# Tuning an antibody against a DUF3194 protein

The target is a DUF3194 domain-containing protein from Thermoprotei, and the sequence here may be just one domain of it. The site spans a helical surface and the strands beside it, mixing acidic, polar and hydrophobic side chains.

Target sequence: MQVKKIAENQKIKTIETTSNAISDFLETYVEKGLLKDYEISVNLSDDWPYTLDIEIICNPSPLASKELINDIIEKALSLGFEKAKEIFSEIGLIEV

Starting antibody Fv: VH: EVQLVESGGGLVQPGGSLRLSCAASGFTLGSYFVHWVRQAPGKGLEWVAAIRTRAGTTYYADSVKGRFTISADTSKNTAYLQMNSLRAEDTAVYYCSRARRNNYFSVWGQGTLVTVSS VL: DIQMTQSPSSLSASVGDRVTITCRASQDINIRLAWYQQKPGKAPKLLIYSTALLKSGVPSRFSGSRSGTDFTLTISSLQPEDFATYYCQQSQNNQWTFGQGTKVEIK

Predicted starting complex, target first:
């Protein structure tokens, strides 16, 4: 197993690509009228072991139940972590 | 070829109204935000308004809230900026631009000049 | 609201010089900062998005970086075609704010 330090540009690309995947998913719910908008924060720690933090804030429409919004957030988080794992594999980061 | 073309600028008196158009070609507007950004003569860029073209959600700068209305007609592949109660400080070149996921202004029109003067 | 403070307001440099322009955000904007170049009489042109990602077709002498809420555009070797005004723009929290611009003049 090999630990590899991420260049700053790779870190930024990971954050940007992960955020975009989450945004594409959430945009479908804005188009359905279930969300008014949303905010996404994706952060990757500075040094190994790298931690990925994803925060999602959804502004629901009156049509959306609390349970539905929670489900949407859980799916968006899962999608974000899966996307980041895929990116880490492509740049040679191996989960331990 | 991806293009945005603004039109509708001109000379108008204070208190007047004007409607700007932003016609898109080479892509479907409904997948994007459309933004209006203005630039007063000799000044910097100022963001004005945005619309999520399919969902219809709108956003406005405080300086134009209540006076300007952004809209989109996806069947005509065109966005609009209705400007009411115009003031001298609204004098600027108005650009439209598109963004995906509300991030970056990747395509800009050539701009249309609005002059608000007695 | 998020404010962007851009510095300097103008600078002069020679062809071949390394040029840096800075934008400071009034609060955290994550990586959501873009840089634009604007020449007189023209619409702005996107150079860099997401802090450091070069738009396709933009020369590699342009680069972007950050340290906390301080963001920097660097031109590693200034060329005659690089005289222009440069703007940063943040897009955090469904807000869009430009810096006031930096005019780059070539000696």
């Amino acid at each position: 197993m090999q630990v590899k330090k991420i260049a700053e540009n790779q870190k930024i690309k990971t954050i940007e690509t992960t955020s975009n995947a989450i945004s594409d998913f959430l945009e479908t719910y804005v188009e359905k009228g279930l969300l008014k908008d949303y905010e996404i924060s994706v952060n990757l720690s500075d040094d190994w072991p790298y931690t990925l933090d994803i925060e999602i804030i959804c502004n629901p429409s009156p049509l959306a139940s609390k349970e539905l919004i929670n489900d949407i957030i859980e799916k968006a988080l899962s999608l974000g972590f899966e996307k980041a794992k895929e990116i880490f594999s492509e740049i040679g980061l191996i989960e331990v | 070829e991806v293009q945005l073309v603004e039109s509708g600028g001109g000379l108008v008196q204070p208190g007047g109204s004007l409607r700007l158009s932003c016609a898109a070609s080479g892509f479907t507007l409904g997948s994007y935000f459309v933004h209006w950004v203005r630039q007063a003569p000799g000044k910097g860029l100022e963001w004005v308004a945005a619309i999520r073209t399919r969902a219809g959600t709108t956003y406005y700068a405080d300086s134009v809230k209540g006076r300007f209305t952004i809209s989109a007609d996806t069947s005509k592949n065109t966005a609009y900026l209705q400007m009411n109660s115009l003031r001298a400080e609204d004098t600027a070149v108005y650009y439209c631009s598109r963004a995906r996921r509300n991030n970056y202004f990747s395509v800009w029109g050539q701009g249309t000049l609005v002059t608000v003067s007695s | 609201d998020i404010q962007m403070t851009q510095s300097p307001s103008s600078l002069s440099a020679s062809v071949g010089d390394r040029v840096t322009i800075t934008c400071r955000a009034s609060q955290d904007i994550n990586i959501r900062l873009a840089w634009y170049q604007q020449k007189p009489g023209k619409a702005p042109k996107l150079l860099i998005y997401s802090t450091a990602l070069l738009k396709s077709g933009v020369p590699s002498r342009f680069s972007g970086s950050r340290s906390g809420t301080d963001f920097t555009l660097t031109i590693s070797s200034l060329q005659p075609e690089d005289f222009a005004t440069y703007y940063c723009q943040q897009s955090q929290n469904n807000q869009w704010t430009f810096g006031q611009g930096t005019k780059v003049e070539i000696k």

Binder residues are labelled VH or VL, and unlabelled residues belong to the target. Numbering runs sequentially along each chain rather than by an antibody scheme. All structures and binding effects here are computed predictions, not laboratory measurements.

## Round 1

Would VH A55→I, VH R100→N, VH R101→N and VH Y104→H together be a predicted gain or loss for binding?

Result: A loss. In CDR-H3, VH R101 pairs with D24 and rests against N20 and S23, whereas asparagine keeps only S23. VH N100 and VH H104 make no lasting contact, while VH I55 leans on V30. The missing salt bridge is a plausible cause, though it is not tested alone.

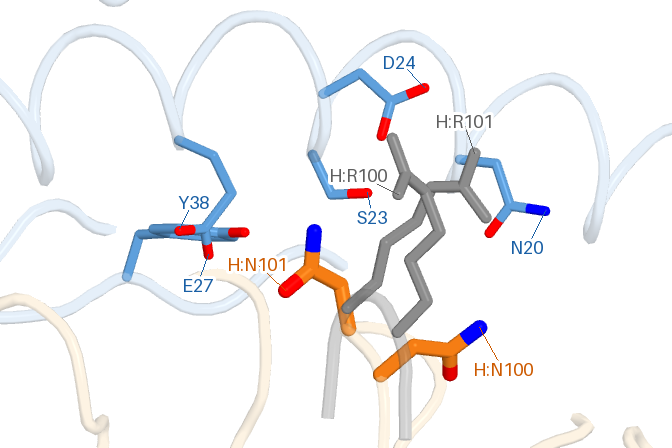
VH R101→N and VH R100→N near N20, S23 and D24, with old side chains gray, new ones orange and target residues blue. Each close-up shows one of several predicted models, with close polar atoms joined by dashes; a bond that most other predictions lack is treated as absent in the text.

## Round 2

Would the variant with VH R52→A and VL N30→Y be expected to outcompete the running best?

Result: No, plausibly it would lose. Alanine gives up the E27 salt bridge and V30 contact of VH R52 in CDR-H2. In CDR-L1, VL Y30 trades hydrogen bonds to N43 and the V42 backbone for one to the L44 backbone, and lies against I15 and N43. The pose shifts: VH R54 picks up E27, but VH R101 loses N20, S23 and D24.

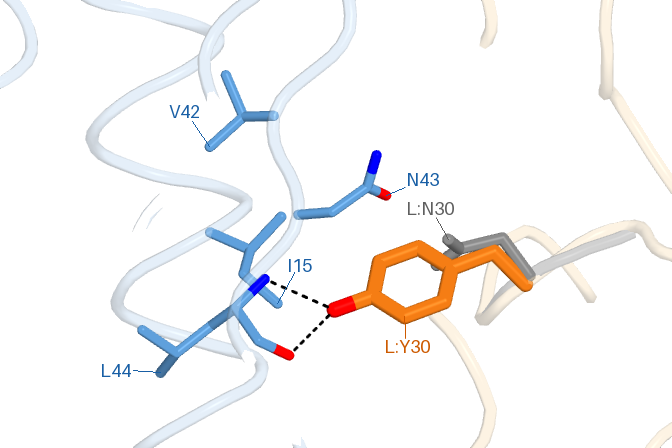
VL N30→Y near I15, V42, N43 and L44, with the old binder laid onto the new pose.

## Round 3

How does the variant with VL N30→H and VL L53→P stack up against the running best on predicted binding?

Result: Behind it. VL H30 hydrogen-bonds to S41 and N43 but misses the V42 backbone. In CDR-L2, VL P53 keeps I12 and loses E16, as does nearby VL S50. Either mutation could be responsible.

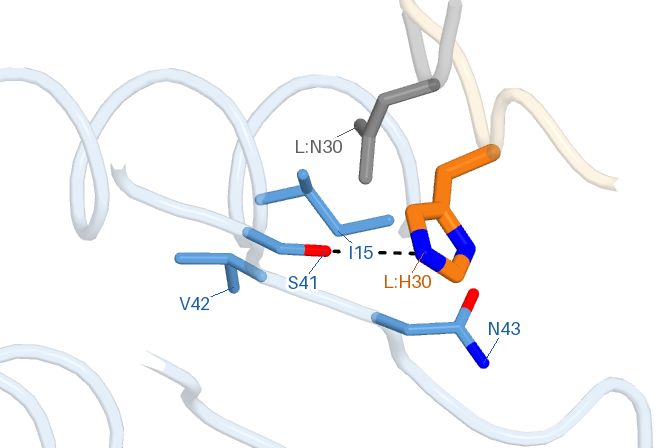
VL N30→H beside S41, V42 and N43.

## Round 4

Should VH R52→S, VH R54→S, VH R101→S and VL I31→L be considered a gain-of-binding combination?

Result: No, it is predicted to lose a great deal. No reliable pose emerges, so the new contacts are unknown. The original arginines pair with E27, E31 and D24, respectively, and VL I31 sits against I12, I15 and E16. Short, neutral serines cannot replace that charge pairing, which probably matters on such an acidic helix.

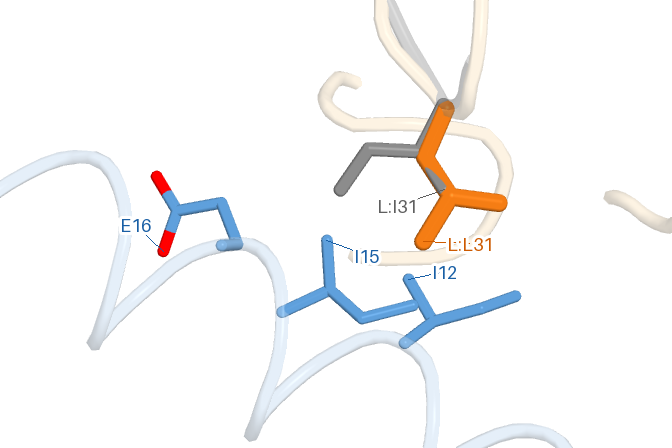
VL I31→L near I12, I15 and E16, with the variant laid onto the earlier pose.

## Round 5

Do VH T57→M and VL Y49→L damage the modelled interface?

Result: Yes, binding likely suffers. VH M57 settles against K36, which threonine only brushes. At VL framework position 49, leucine grazes E16 just as tyrosine does. These contacts do not explain the decline.

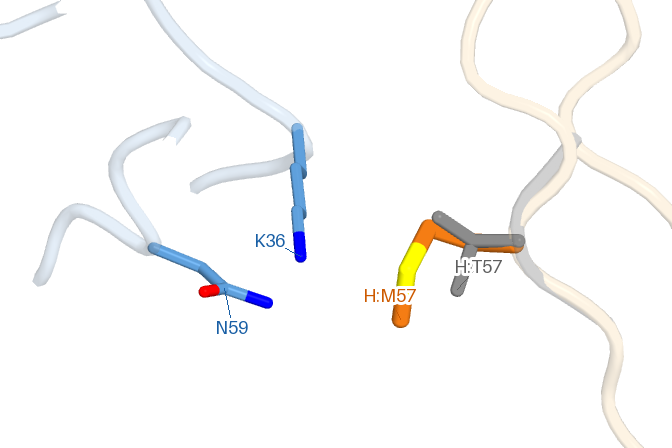
VH T57→M near K36 and N59, with the old binder laid onto the new pose.

## Round 6

Would VH Y59→F, VL I31→E, VL S50→T and VL L53→V be a predicted gain or loss?

Result: A large loss. The variant cannot be placed on the target with confidence. In the running best, VH Y59 skims D37, and the VL residues cover the patch formed by I12, I15 and E16. Putting glutamate beside hydrophobic residues and another acid looks unfavorable, but the other mutations may contribute.

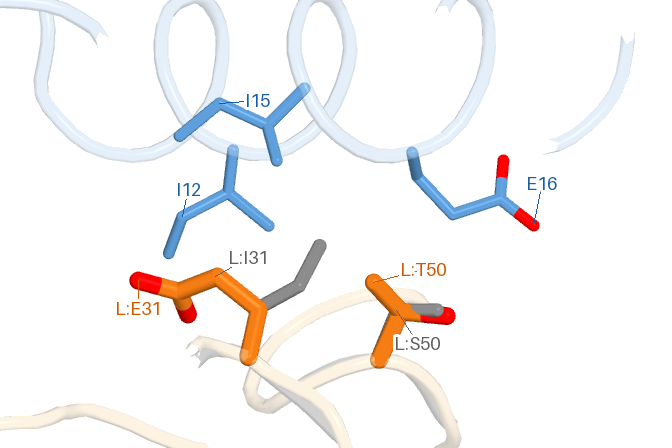
VL I31→E and VL S50→T near I12, I15 and E16, with the variant laid onto the earlier pose.

## Round 7

Would the VL Y49→R variant be expected to outcompete the running best?

Result: Yes, plausibly it would, and it becomes the running best. Where tyrosine only grazes E16, arginine lies against it and forms a salt bridge. VL R32 also gains a hydrogen bond to S19. The new charge pair apparently outweighs the closeness of positively charged K13.

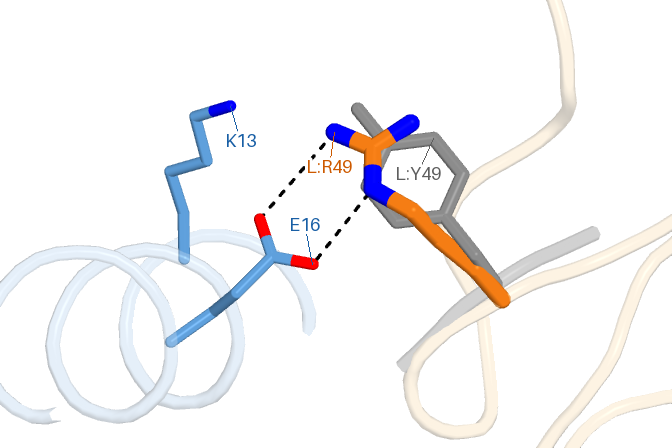
VL Y49→R beside K13 and E16.

## Round 8

How does the variant with VH N103→R and VL R32→K compare with the running best on predicted binding?

Result: Ahead of it, so both mutations carry forward. In CDR-H3, VH R103 hydrogen-bonds to S19 and N20, where asparagine only brushes N20. In CDR-L1, VL K32 gives up S19, pairs with E39 and hydrogen-bonds to the I40 backbone. VL N93 gains a backbone hydrogen bond with E39. The mutations may be complementary, one serving the helix and the other the strand.

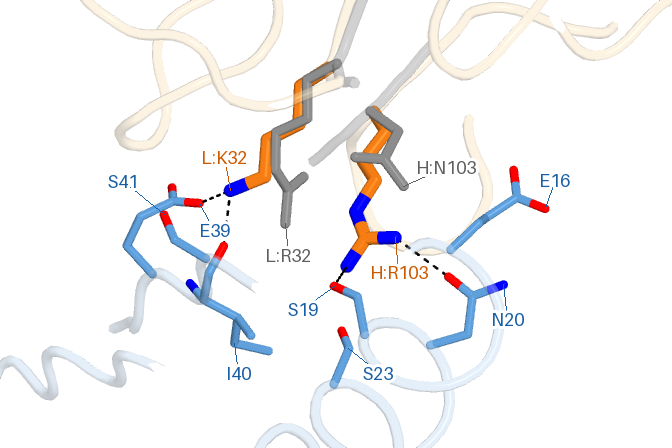
VL R32→K and VH N103→R among S19, N20, E39 and I40.

## Round 9

Should VH G30→R be considered a gain-of-binding variant?

Result: No, predicted binding is about neutral, and the running best stands. Neither residue at this CDR-H1 position keeps contact with the target. Extra positive charge seems to do little without a partner in reach.

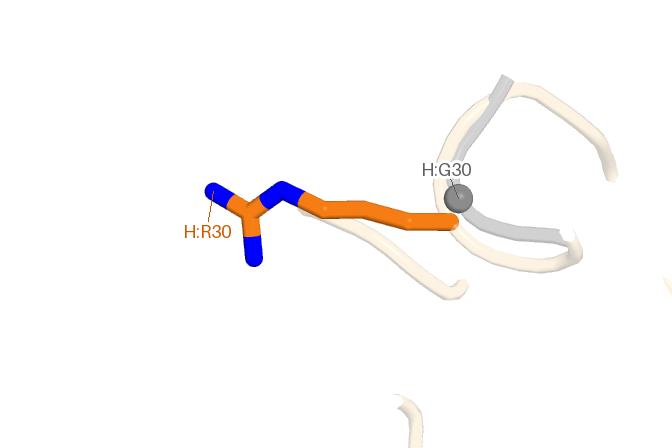
VH G30→R, with no target residue close enough to draw.

## Round 10

Does VH A55→W damage the modelled interface?

Result: Yes, binding likely suffers. In CDR-H2, alanine just skims V30 and E31. Tryptophan hydrogen-bonds to the V30 and L35 backbones and presses against G33 and S61, and salt bridges to D37 and E8 appear elsewhere. However, VL K32 and VL Q92 lose their hold on E39, and VL N94 slips off D37. Accommodating the bulky ring may loosen the grip on the strand.

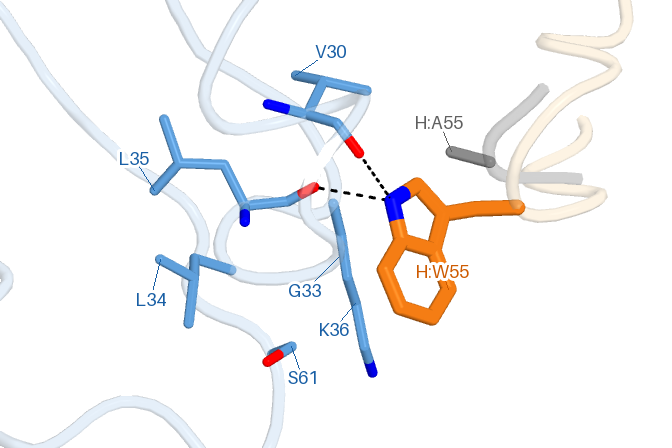
VH A55→W near V30, G33, L35 and S61, with the old binder laid onto the new pose.

## Round 11

Would VH G30→R, VH S106→D, VL K55→H and VL Q92→W be a predicted gain or loss?

Result: A gain, and the whole set enters the running best. Only VL position 92, in CDR-L3, contacts the target: glutamine meets E39, while tryptophan spreads across E39, I40 and S41. VH R103 leaves S19 and N20 to pair with E39, and VL N30 and VL N94 add hydrogen bonds to S41 and D37, respectively. Broader strand coverage is a likely explanation, though tryptophan is not tested alone.

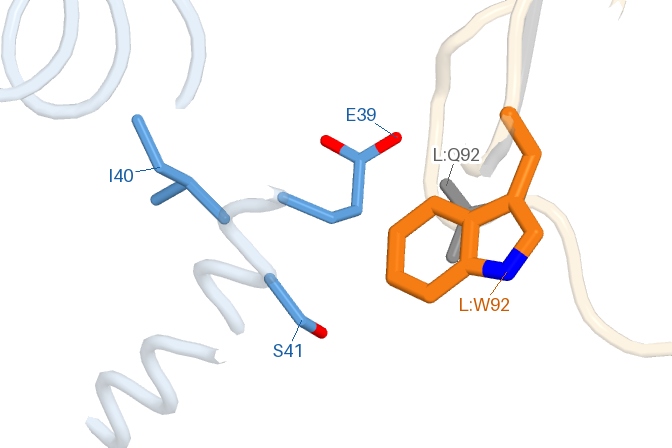
VL Q92→W against E39, I40 and S41.

## Round 12

Would the VL N30→Y variant be expected to outcompete the running best?

Result: No, plausibly it would lose. Asparagine hydrogen-bonds to S41, N43 and the V42 backbone, while tyrosine merely rests on S41 and N43. VL I31 also loses E16. Both tyrosine and histidine miss the V42 backbone, suggesting that a compact amide fits this strand edge better than a ring.

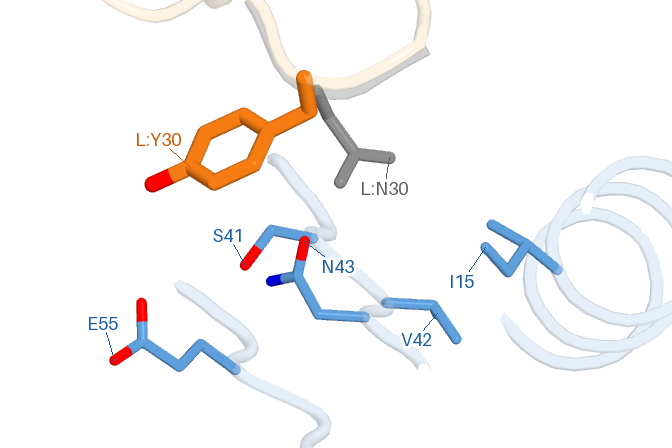
VL N30→Y beside S41, V42 and N43.

## Round 13

How does the variant with VH A55→T and VH Y59→L stack up on predicted binding?

Result: Far behind the running best. VH A55 now nestles against V30, whereas threonine meets E31 instead. VH Y59 now hydrogen-bonds to D37, which leucine cannot do without a hydroxyl. VH F33 also loses E27, and VL N94 loses its bond to the Y38 backbone. The cost cannot be divided between these CDR-H2 mutations.

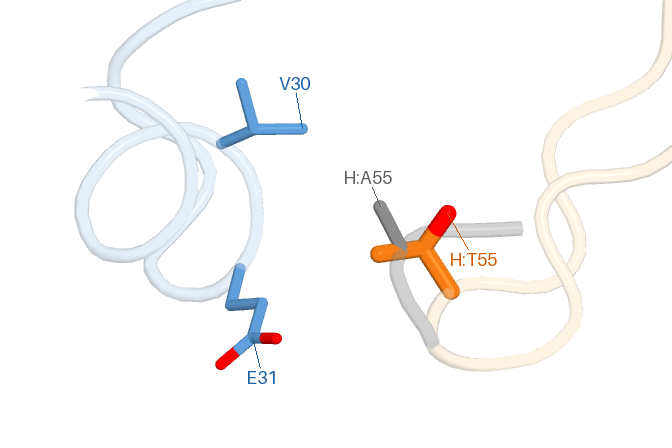
VH A55→T near V30 and E31.

## Round 14

Should VH F33→Y, VL R49→Y, VL A52→V and VL W92→Y be considered a gain-of-binding combination?

Result: No, it is predicted to lose binding. VH Y33 drifts off E27, VL Y49 forfeits the E16 salt bridge, and VL Y92 only skims E39 and S41. VH R103 also parts from E39. Closer contact between VL V52 and I12, and new hydrogen bonds to N20 and K36, apparently fail to compensate.

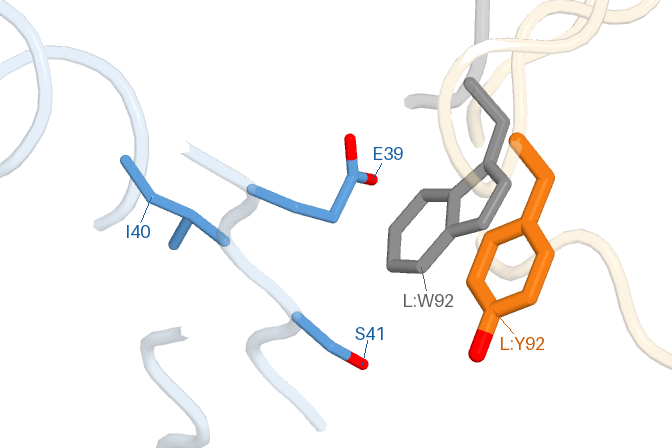
VL W92→Y near E39, I40 and S41.

## Round 15

Do VH F33→Y and VL T51→I damage the modelled interface?

Result: No, binding likely holds, and the running best is unchanged. In CDR-H1, VH Y33 keeps the ring against E27 and adds a hydrogen bond to it. VL I51 meets I12 as threonine does. Elsewhere, VH R103 loses its E39 salt bridge and VL S50 sits less closely against E16, so gains and losses may cancel.

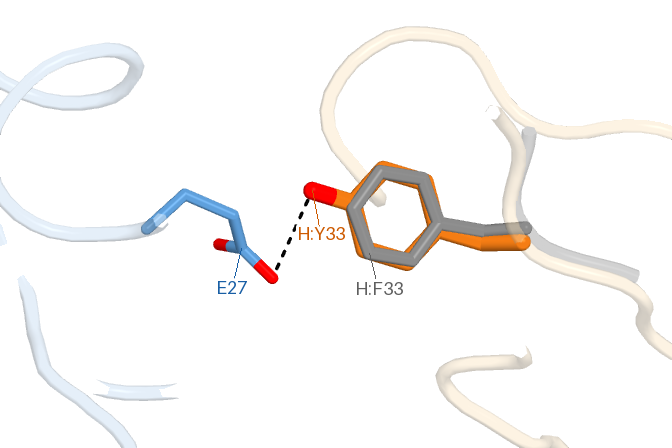
VH F33→Y beside E27.

## Round 16

Would VH R54→K be a predicted gain or loss?

Result: Neither one, so arginine stays. Both residues lie along E31 and form a salt bridge with it. This CDR-H2 position seems to accept either long, positive side chain.

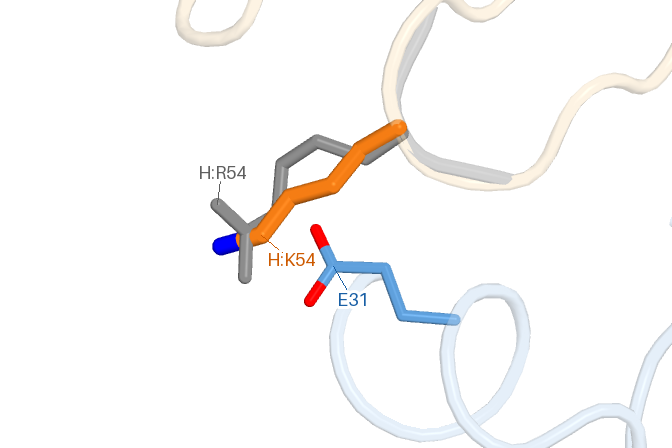
VH R54→K beside E31.

## Round 17

Would the variant with VH R54→N, VL I31→R, VL S50→H and VL N93→R be expected to outcompete the running best?

Result: No, plausibly it would lose by a wide margin. VH N54 replaces the E31 salt bridge with hydrogen bonds to E27 and E31. VL R31 reaches D46 and lies against I12 and I15, as does VL H50 with those isoleucines, but both leave E16. VL R93 keeps the backbone bond with E39. Losing the E31 charge pair and crowding polar groups onto a hydrophobic patch may both hurt.

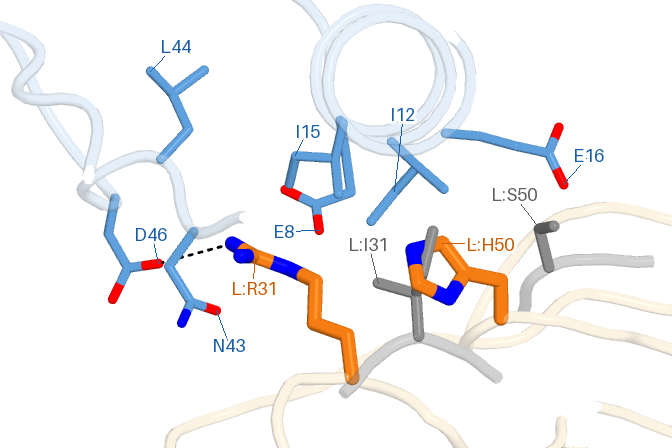
VL I31→R and VL S50→H near I12, I15, E16 and D46.

## Round 18

How does the variant with VH A99→I, VH R103→G, VL R49→Y and VL A52→V compare with the running best on predicted binding?

Result: Far behind it. VH G103 abandons the E39 salt bridge, and VL Y49 abandons the one with E16. VL V52 fits more closely against N9 and I12, while VH position 99 stays out of contact. The lost charge pairs probably outweigh the added packing.

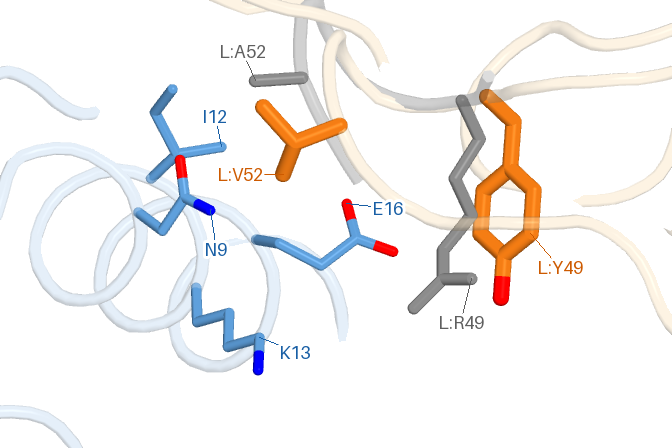
VL R49→Y and VL A52→V near N9, I12, K13 and E16.

## The overall best design

The round 11 design is the overall best, with a confidently modelled interface and predicted binding far better than the start. It carries VH G30→R, VH N103→R, VH S106→D, VL R32→K, VL Y49→R, VL K55→H and VL Q92→W.

Final sequence: VH: EVQLVESGGGLVQPGGSLRLSCAASGFTLRSYFVHWVRQAPGKGLEWVAAIRTRAGTTYYADSVKGRFTISADTSKNTAYLQMNSLRAEDTAVYYCSRARRNRYFDVWGQGTLVTVSS VL: DIQMTQSPSSLSASVGDRVTITCRASQDINIKLAWYQQKPGKAPKLLIRSTALLHSGVPSRFSGSRSGTDFTLTISSLQPEDFATYYCQQSWNNQWTFGQGTKVEIK

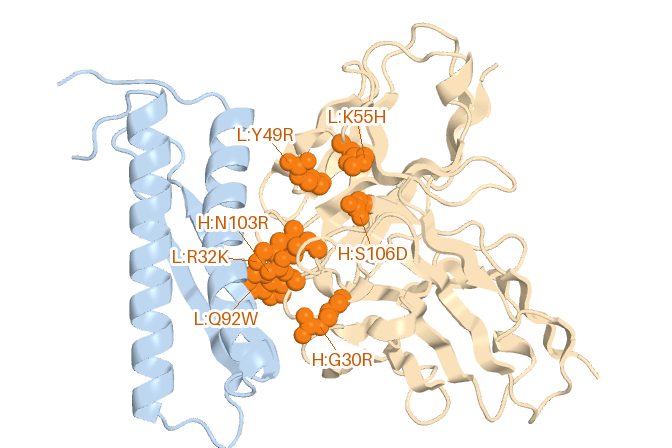
The whole final complex, with the target pale blue, the binder pale orange and side chains that differ from the start as orange spheres.

## What this target wants

The predictions favor long, positive side chains placed within reach of the target's acids. On the helix, VL R49 pairs with E16, VH R101 with D24, VH R52 with E27, and arginine or lysine at VH 54 with E31. On the strand, VL K32 and VH R103 share E39. Of these, only the benefit of VL R49 is shown by a lone mutation.

Along the strand, the models favor a broad tryptophan at VL 92 and hydrogen-bonding side chains around it: VL N30 at S41, V42 and N43, and VH Y59 and VL N94 at D37. The patch around I12 and I15 appears to suit the hydrophobic VL I31 and VL L53, with a small VL S50 bonding to E16. A small VH A55 suits V30, and an aromatic ring at VH 33 can cover E27.

The predictions argue against removing the salt bridges, putting rings at VL 30 or enlarging VH 55. Charge at VL 31 also looks risky, though it is tested only in combinations. A mutation that adds contacts locally can still lower predicted binding when contacts elsewhere give way.